# Fitting a helical minibinder to a DUF2267 protein

The surface this binder covers on its target, a DUF2267 domain-containing protein, is built mostly from helices. Aromatic and aliphatic side chains lie among acidic and basic ones, offering a partner both nonpolar packing and charge pairing.

Target sequence: MLKEYTKEELWKLYEKLPGELKEAVFSEETADTIFNVCTRNGIEDDRISEIARYVGRVLLGVLPPEDFPEALEKEVKLKKDLAKKVFQEINRFIFYPVKAQLEELYRIEIAPPAKPTKITPPPEEKPPTPSEKDVYRETIE

Starting binder, 76 residues: QSEAEIIKERIKSYRKRVRERIRRERREAAKEKGGKEDEEELEEEAKIQADLMVKVMIENAKDIIEALLEEAEENQ

In silico complex, binder last:
């Protein structure tokens, strides 16, 4: 229902994208990465094209990255483990370099809570001066 | 210069660069084996792989390319 867009709607979405995402959609690096990820996982021509289409939908803001592996499994018919593996590589090499733009586009901000000073500083640091902060996460004395 | 023309040029440039890159990589691999490679075979393999990689780029932007083609027809 929400996944059905007219071509005019898709074009307008593209025109409003930040330049980094517009560049990613037609980037040689994106195409190279999709091809290499798929071929090194044994995926053949027809499914490579379908995977590429879903990568483009993530970059256009119409398929959240967290739903990408399910789309590969259900629509491209990849087995679950293969879909996860392809997603991990695509996410690392394509989505993560434009992570800030994707997070803003989808309004997905999964920042760790600001340290409250607050909660145990798991990667956070505490004290008036977090000189040895690396241990806060353990909170065991 | 329209977005469609810019995109078409990017696709054409990508095909050319990928074909040159693949041919060079395959030639280097043949040199490491100490053999000679048939240049015609290297060129054919590079064209085949480049066509597949161009298809990936087109499919990645397929919805946008289809919208551009419809817009171009409307502007006849």
């Amino acid at each position: 229902m929400l996944k059905e867009y007219t071509k005019e709607e898709l074009w307008k979405l593209y025109e409003k994208l930040p330049g980094e995402l517009k560049e990613a959609v037609f980037s040689e690096e994106t195409a190279d990465t999709i091809f290499n990820v798929c071929t090194r996982n044994g995926i053949e021509d027809d499914r490579i094209s379908e995977i590429a289409r879903y990568v483009g939908r993530v970059l256009l803001g119409v398929l959240p990255p967290e739903d990408f592996p399910e789309a590969l499994e259900k629509e491209v018919k990849l087995k679950k483990d293969l879909a996860k593996k392809v997603f991990q590589e695509i996410n690392r090499f394509i989505f993560y370099p434009v992570k800030a733009q994707l997070e803003e586009l989808y309004r997905i901000e999964i920042a760790p809570p600001a340290k409250p000073t607050k909660i145990t500083p798991p990667p956070e640091e505490k004290p008036p001066t977090p000189s040895e902060k690396d241990v806060y996460r353990e909170t065991i004395e | 210069q329209s977005e469609a023309e810019i995109i078409k040029e990017r696709i054409k440039s990508y095909r050319k660069r990928v074909r040159e890159r693949i041919r060079r990589e395959r030639r280097e691999a043949a040199k490491e084996k100490g053999g000679k490679e048939d240049e015609e075979e290297l060129e054919e393999e590079a064209k085949i792989q480049a066509d597949l990689m161009v298809k990936v780029m087109i499919e990645n932007a397929k919805d946008i390319i289809e919208a551009l083609l419809e817009e171009a027809e409307e502007n006849q």

All structures and changes in binding described here come from computation, and none has been checked by experiment.

The binder's second helix makes most of the starting contacts, running from target F35 past A31 and F26 to W11 and K7. Its first helix adds salt bridges to target E23, E28 and D32. In each round, a script makes substitutions in the reference, meaning the best binder so far.

## Round 1: What does E59G/N60L do?

Prediction: E59G/N60L scores above the starting design and becomes the reference.

On helix 2, binder N60 hydrogen-bonds to the backbone of target V25 and G56. Leucine trades those bonds for packing against target V25, T30 and V55. Next door, glycine gives up glutamate's contact with target S49 and forms a backbone-to-backbone hydrogen bond with target R53. A closer approach and better nonpolar burial may both help, though their effects cannot be separated.

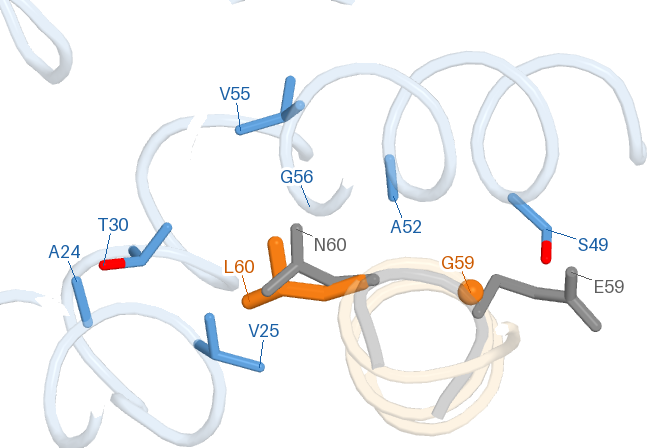
N60L/E59G beside target V25, T30, S49 and V55, with old side chains gray, new ones orange and target residues blue. In every panel, a dashed line is a polar contact in that particular model; the text goes by what most predictions agree on, which may be fewer bonds.

## Round 2: How does K55I/G59E fare?

Prediction: Computed binding is weaker with K55I/G59E, so the reference stays.

Binder K55, on helix 2, makes a salt bridge with target D46 and a backbone hydrogen bond to target S49. Isoleucine only grazes that serine. Restoring binder E59 also removes the bond to target R53, and these polar losses plausibly explain the drop.

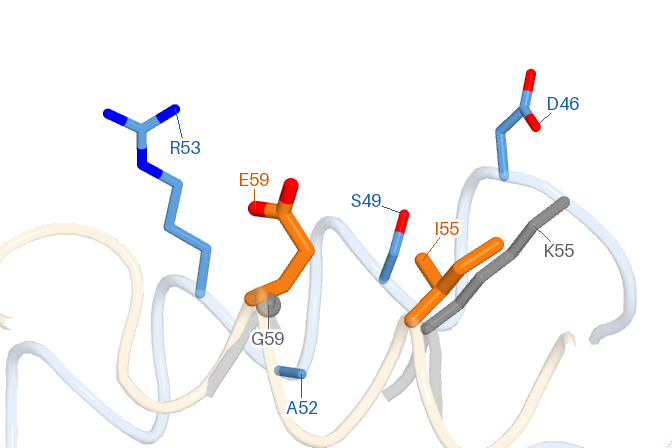
G59E/K55I near target D46, S49 and R53.

## Round 3: What follows from R21Q/K55N/G59Q?

Prediction: R21Q/K55N/G59Q scores about level with the reference and is not kept.

The binder loses its R21 and K55 salt bridges and the bond to target R53. However, binder N55 hydrogen-bonds to target S49, binder Q59 rests against the same serine, and binder R17 pairs with target D32. These replacements may offset the losses, so glycine at 59 appears dispensable in some combinations.

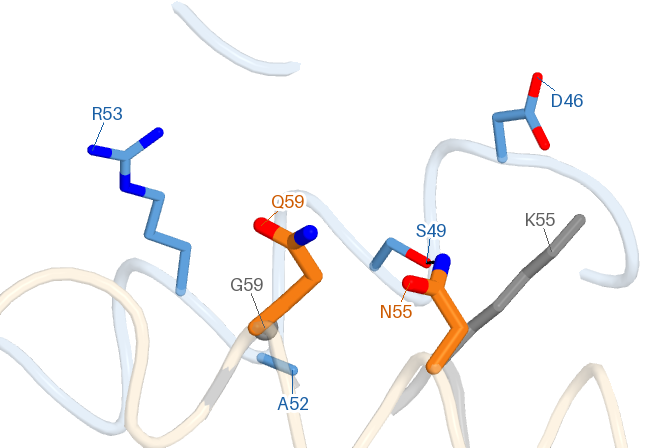
G59Q/K55N with target D46, S49 and R53.

## Round 4: What about K55S/G59I?

Prediction: K55S/G59I underperforms badly in silico and is dropped.

The variant cannot be placed reliably on the target, leaving its contacts unknown. Serine cannot reproduce the salt bridge to target D46, and a branched isoleucine may crowd the spot where binder G59 approaches target R53.

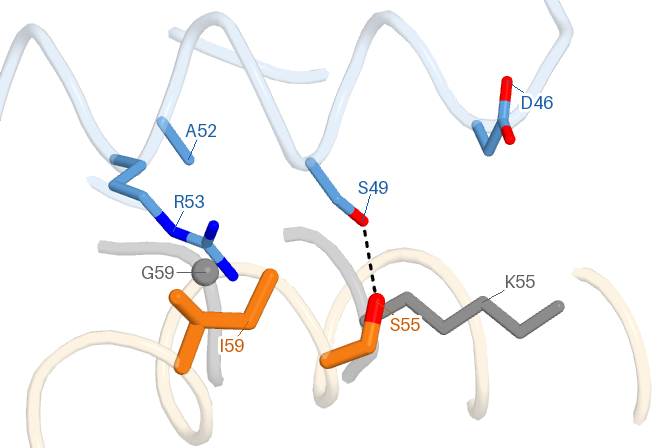
G59I/K55S alongside target D46, S49, A52 and R53.

## Round 5: How does V56W/K62E compare?

Prediction: V56W/K62E scores far below the reference, which stands.

Binder V56, on helix 2, nestles against target A31, I34 and I48, where tryptophan may be too large. K62E replaces a positive charge near target R53 with a negative one, which looks sensible on paper. With no dependable model of the complex, its own effect is unknown.

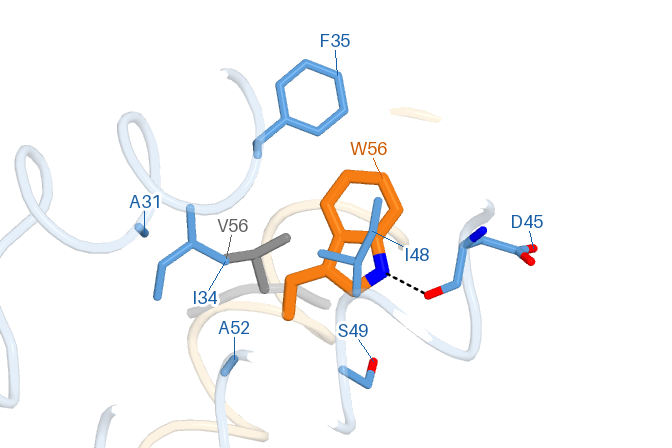
V56W among target A31, I34, F35 and I48.

## Round 6: What is the effect of E3A/R21K?

Prediction: Modelled binding is essentially unchanged by E3A/R21K, and the reference is retained.

Both positions are on helix 1. Binder E3 touches target W11 and binder R21 pairs with target D32, while neither replacement holds a lasting contact. These two interactions seem to contribute little.

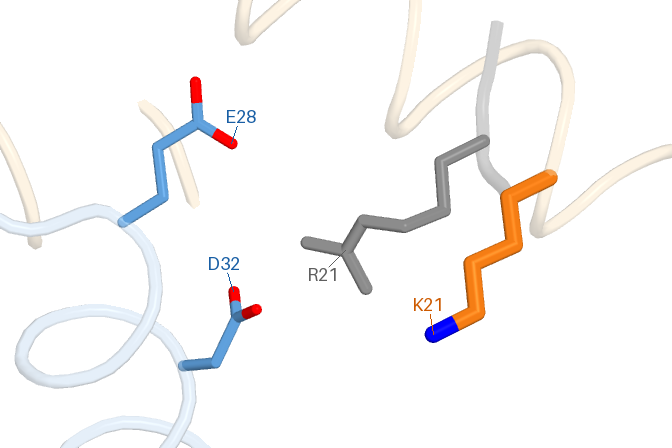
R21K near target E28 and D32.

## Round 7: What happens with V56L/D63V?

Prediction: V56L/D63V is computed to be strongly unfavorable and is discarded.

Binder D63, on helix 2, forms salt bridges with target R53 and R57, which valine cannot make. Leucine meanwhile adds bulk at the site facing target A31, I34 and I48. Either could be responsible, and the bound arrangement is too uncertain to say which.

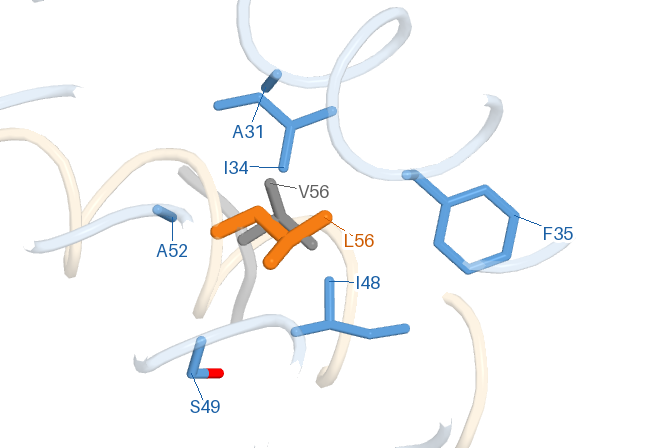
V56L beside target A31, I34, I48 and A52.

## Round 8: Where does K55A/L60K land?

Prediction: K55A/L60K scores below the reference and is set aside.

Binder K60 still lies against target V25 and T30, and it hydrogen-bonds to the backbone of target V25 and S27. Those bonds may not repay the cost of taking a charge out of water. Alanine at binder 55 also gives up the salt bridge to target D46.

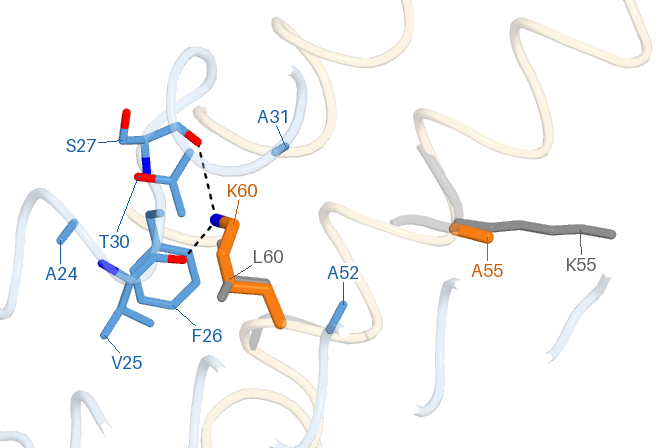
L60K/K55A, with target V25, S27, T30 and A31 drawn.

## Round 9: What does K55R/E74D change?

Prediction: K55R/E74D is computed to be about neutral, so neither substitution carries forward.

Arginine preserves the salt bridge to target D46, as expected of another long, basic side chain, although the bond to target S49 disappears. Binder position 74, near the end of helix 2, has no persistent target contact with either acid.

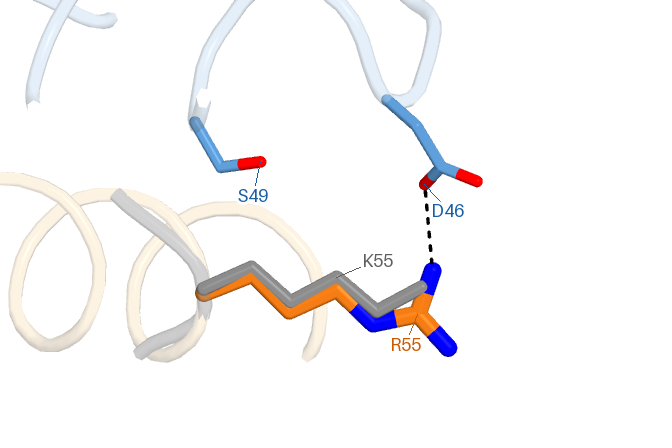
K55R next to target D46 and S49.

## Round 10: How does L60E/E74D perform?

Prediction: With L60E/E74D, predicted binding is much weaker, and the reference holds.

No trustworthy pose emerges. Since E74D also appears in the neutral round 9, suspicion falls on L60E. It would put a carboxylate where leucine meets target V25, T30 and V55, none of which can balance its charge.

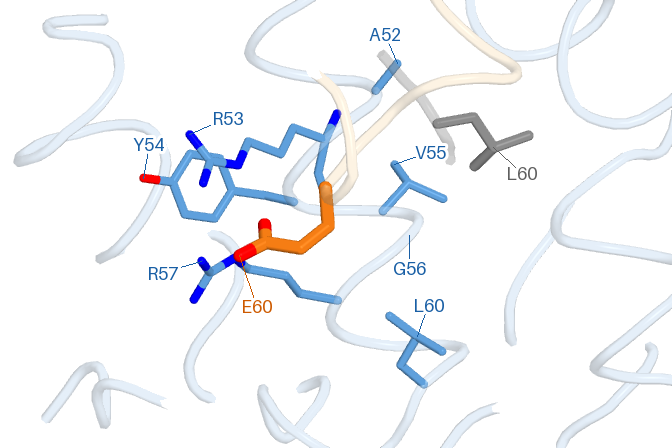
The L60E variant laid onto the earlier design's pose, with target A52, R53, V55 and G56.

## Round 11: What comes of R21A/L60M/D63P?

Prediction: R21A/L60M/D63P underperforms the reference in silico and is not adopted.

Its placement is uncertain, so only general chemistry can guide us. Proline cannot pair with target R53 and R57 and may distort binder helix 2. Alanine forfeits a salt bridge to target D32. Methionine keeps binder 60 nonpolar but cannot be judged separately.

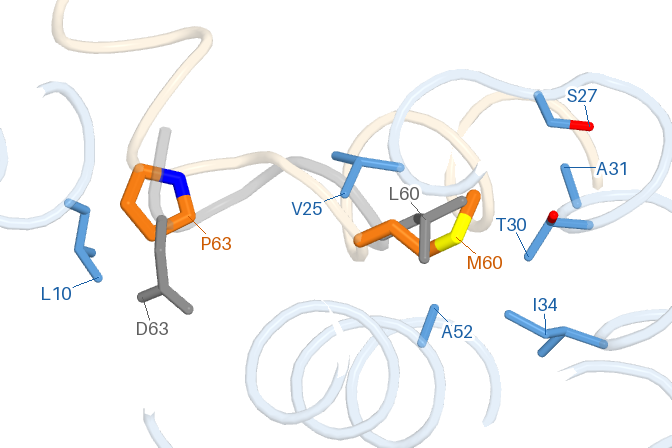
L60M/D63P with target L10, V25, T30 and A52.

## Round 12: What does D63Q/I64M do?

Prediction: D63Q/I64M is computed to be unfavorable, leaving the reference in place.

Glutamine touches target L10 and R57 but loses the arginine salt bridges. Binder I64 sits against target W11, Y14, F26 and L60, whereas methionine shifts to target L10 and W11. Both lost charge pairing and a poorer fit in this aromatic pocket could contribute.

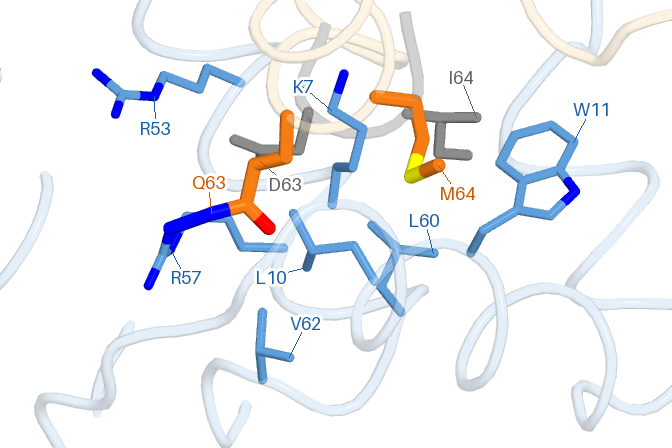
I64M/D63Q near target L10, W11, R53 and R57.

## Round 13: How does L60F/A67V/E74S fare?

Prediction: Expected binding is weaker for L60F/A67V/E74S, and it is not kept.

Phenylalanine reaches target F26, A52 and G56 but leaves target V55. Binder V67 adds contact with target W11, while binder S74 remains unengaged. Elsewhere, binder K55 and K62 lose contacts with target S49 and R53, suggesting that the added bulk nudges helix 2 out of position.

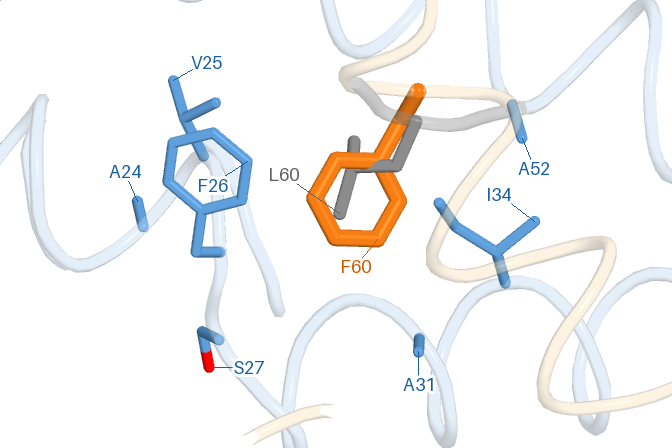
L60F among target V25, F26, A31 and A52.

## Round 14: What about R19L/I64V/E71M?

Prediction: R19L/I64V/E71M outperforms the reference in silico and replaces it.

Binder V64, though smaller, keeps isoleucine's partners: target W11, Y14, F26 and L60. Farther along helix 2, binder E71 only brushes target K7, while methionine settles against target E8 and W11. That added packing is a plausible source of the gain, but it is not tested alone. Binder 19, on helix 1, has no stable target contact before or after.

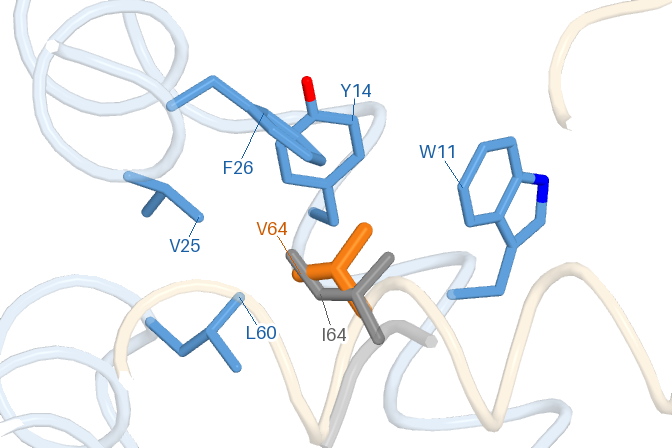
I64V with target W11, Y14, F26 and L60.

## Round 15: What is the effect of M57Y/E74L?

Prediction: M57Y/E74L makes predicted binding much stronger and gives the new reference.

Binder M57, on helix 2, lies against target E28 and A31. Tyrosine retains both, adds packing with target F26 and hydrogen-bonds to that residue's backbone. A ring tipped with a hydroxyl seems well suited to a nonpolar patch with accessible backbone. Binder L60 and A61 also gain contacts, with target A31 and V25 respectively. Binder L74 does not engage the target, so tyrosine offers the clearer explanation, although a contribution from leucine cannot be excluded.

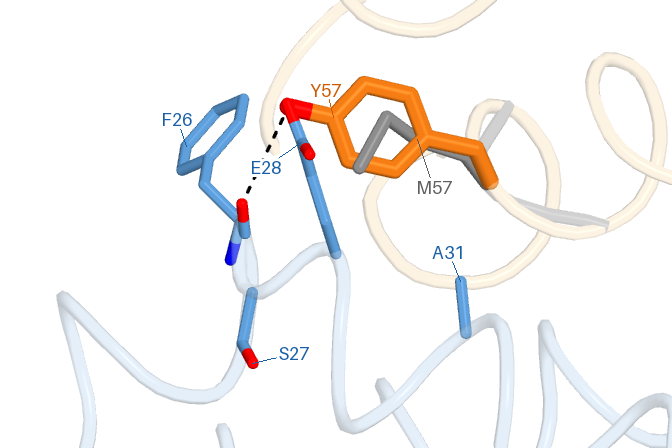
M57Y beside target F26, S27, E28 and A31.

## Round 16: How does M53Q/V64F compare?

Prediction: M53Q/V64F scores far below the reference and is discarded.

Binder Q53 keeps methionine's contact with target F35 and adds a hydrogen bond to target D32. Phenylalanine meets target W11, Y14 and F26 but loses target L60. Nearby, binder A61 and I65 lose packing, and binder E66 loses its salt bridge to target K7. An oversized ring may be lifting the helix, though the more polar residue at 53 could also cost something.

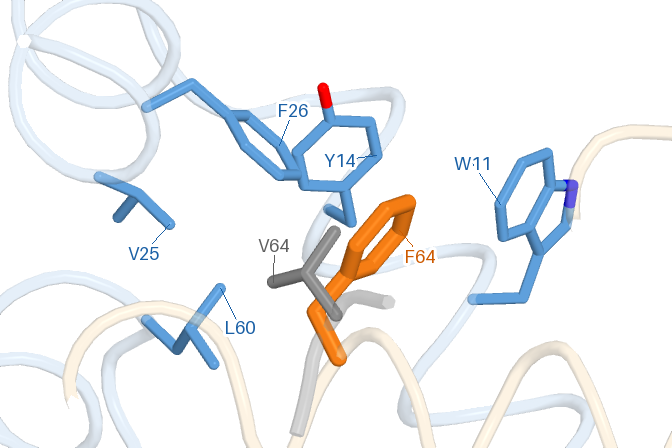
V64F among target W11, Y14, F26 and L60.

## Round 17: What happens with E3L/V56A?

Prediction: E3L/V56A leaves computed binding about the same, and the reference stays.

Alanine only skims target A31, I48 and A52, while binder L52 gains contact with target D45, perhaps compensating. Binder position 3 has no regular partner in either design. A smaller side chain at 56 appears to be tolerated.

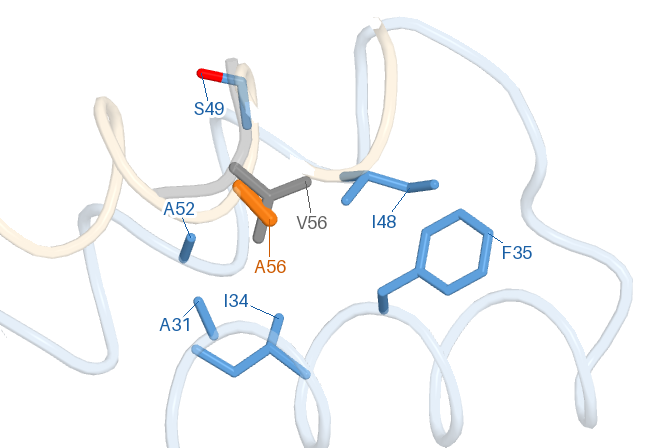
V56A near target A31, I34, I48 and A52.

## Round 18: Where does I7F/V56A land?

Prediction: I7F/V56A roughly ties the reference in silico and is not carried forward.

On helix 1, binder F7 reaches target F26, which isoleucine does not steadily touch in the reference. Yet binder Y57 loses its packing with the same ring, and binder A56 again makes only light contact. The gains and losses may cancel.

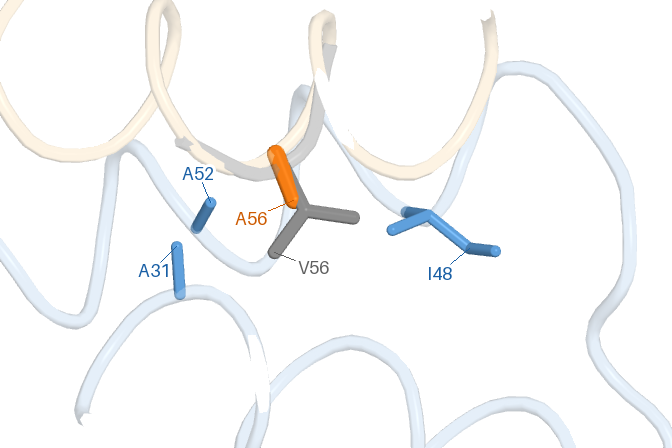
V56A with target A31, I48 and A52, the old binder laid onto the new pose.

## Round 19: What follows from L60D/A67M?

Prediction: L60D/A67M is computed to be highly unfavorable, and the reference stands.

The complex cannot be modelled with confidence. Aspartate would bring a charge to leucine's site against target V25, T30, A31 and V55, echoing rounds 8 and 10. Methionine might also crowd target K7 and W11, where binder A67 sits.

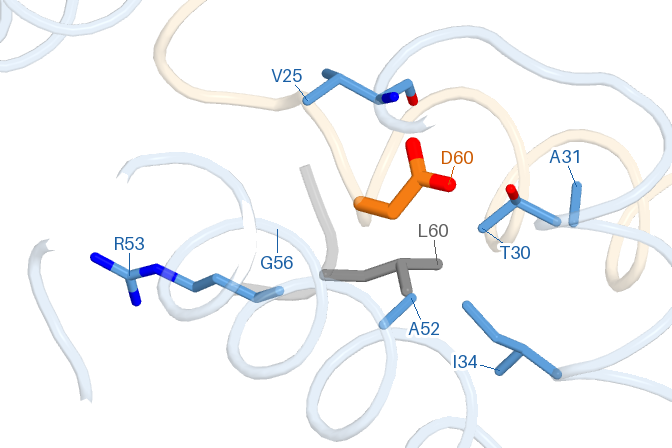
L60D beside target V25, T30, A31 and A52.

## What this target wants from a binder

The best design overall comes from round 15 and carries R19L/M57Y/E59G/N60L/I64V/E71M/E74L. Its interface is modelled confidently, and its predicted binding is much stronger than that of the starting design.

Final sequence: QSEAEIIKERIKSYRKRVLERIRRERREAAKEKGGKEDEEELEEEAKIQADLMVKVYIGLAKDVIEALLEMAELNQ

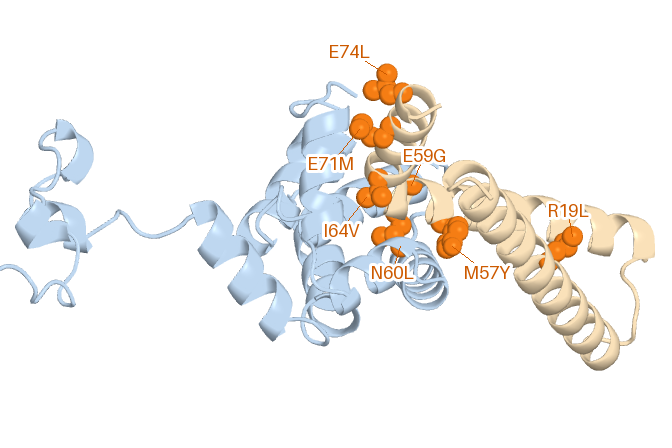
The final complex, with the target pale blue, the binder pale orange and side chains that differ from the start as orange spheres.

The predictions favor an interface carried by binder helix 2, with nonpolar side chains of moderate size at its center. These are leucine at 60, against target V25, T30, A31 and V55, and valine or isoleucine at 64, against target Y14, F26 and L60. The favored designs add tyrosine at binder 57, which both packs and hydrogen-bonds at target F26, and methionine at binder 71 beside target W11.

Around that core, they favor aspartate at binder 63 for target R53 and R57, and a residue at binder 55 that can bond to target D46 or S49, such as lysine, arginine or asparagine. Valine or alanine suits binder 56. Glycine suits binder 59, with glutamine tolerated in one combination. Binder positions 3, 21 and 74 appear permissive.

The predictions argue against charge at binder 60, phenylalanine at 60 or 64, anything larger than valine at 56, isoleucine at 59, and removing the acid at 63. Each warning is an inference from substitutions made in combination, but together they suggest matching size and charge to each site before adding bulk.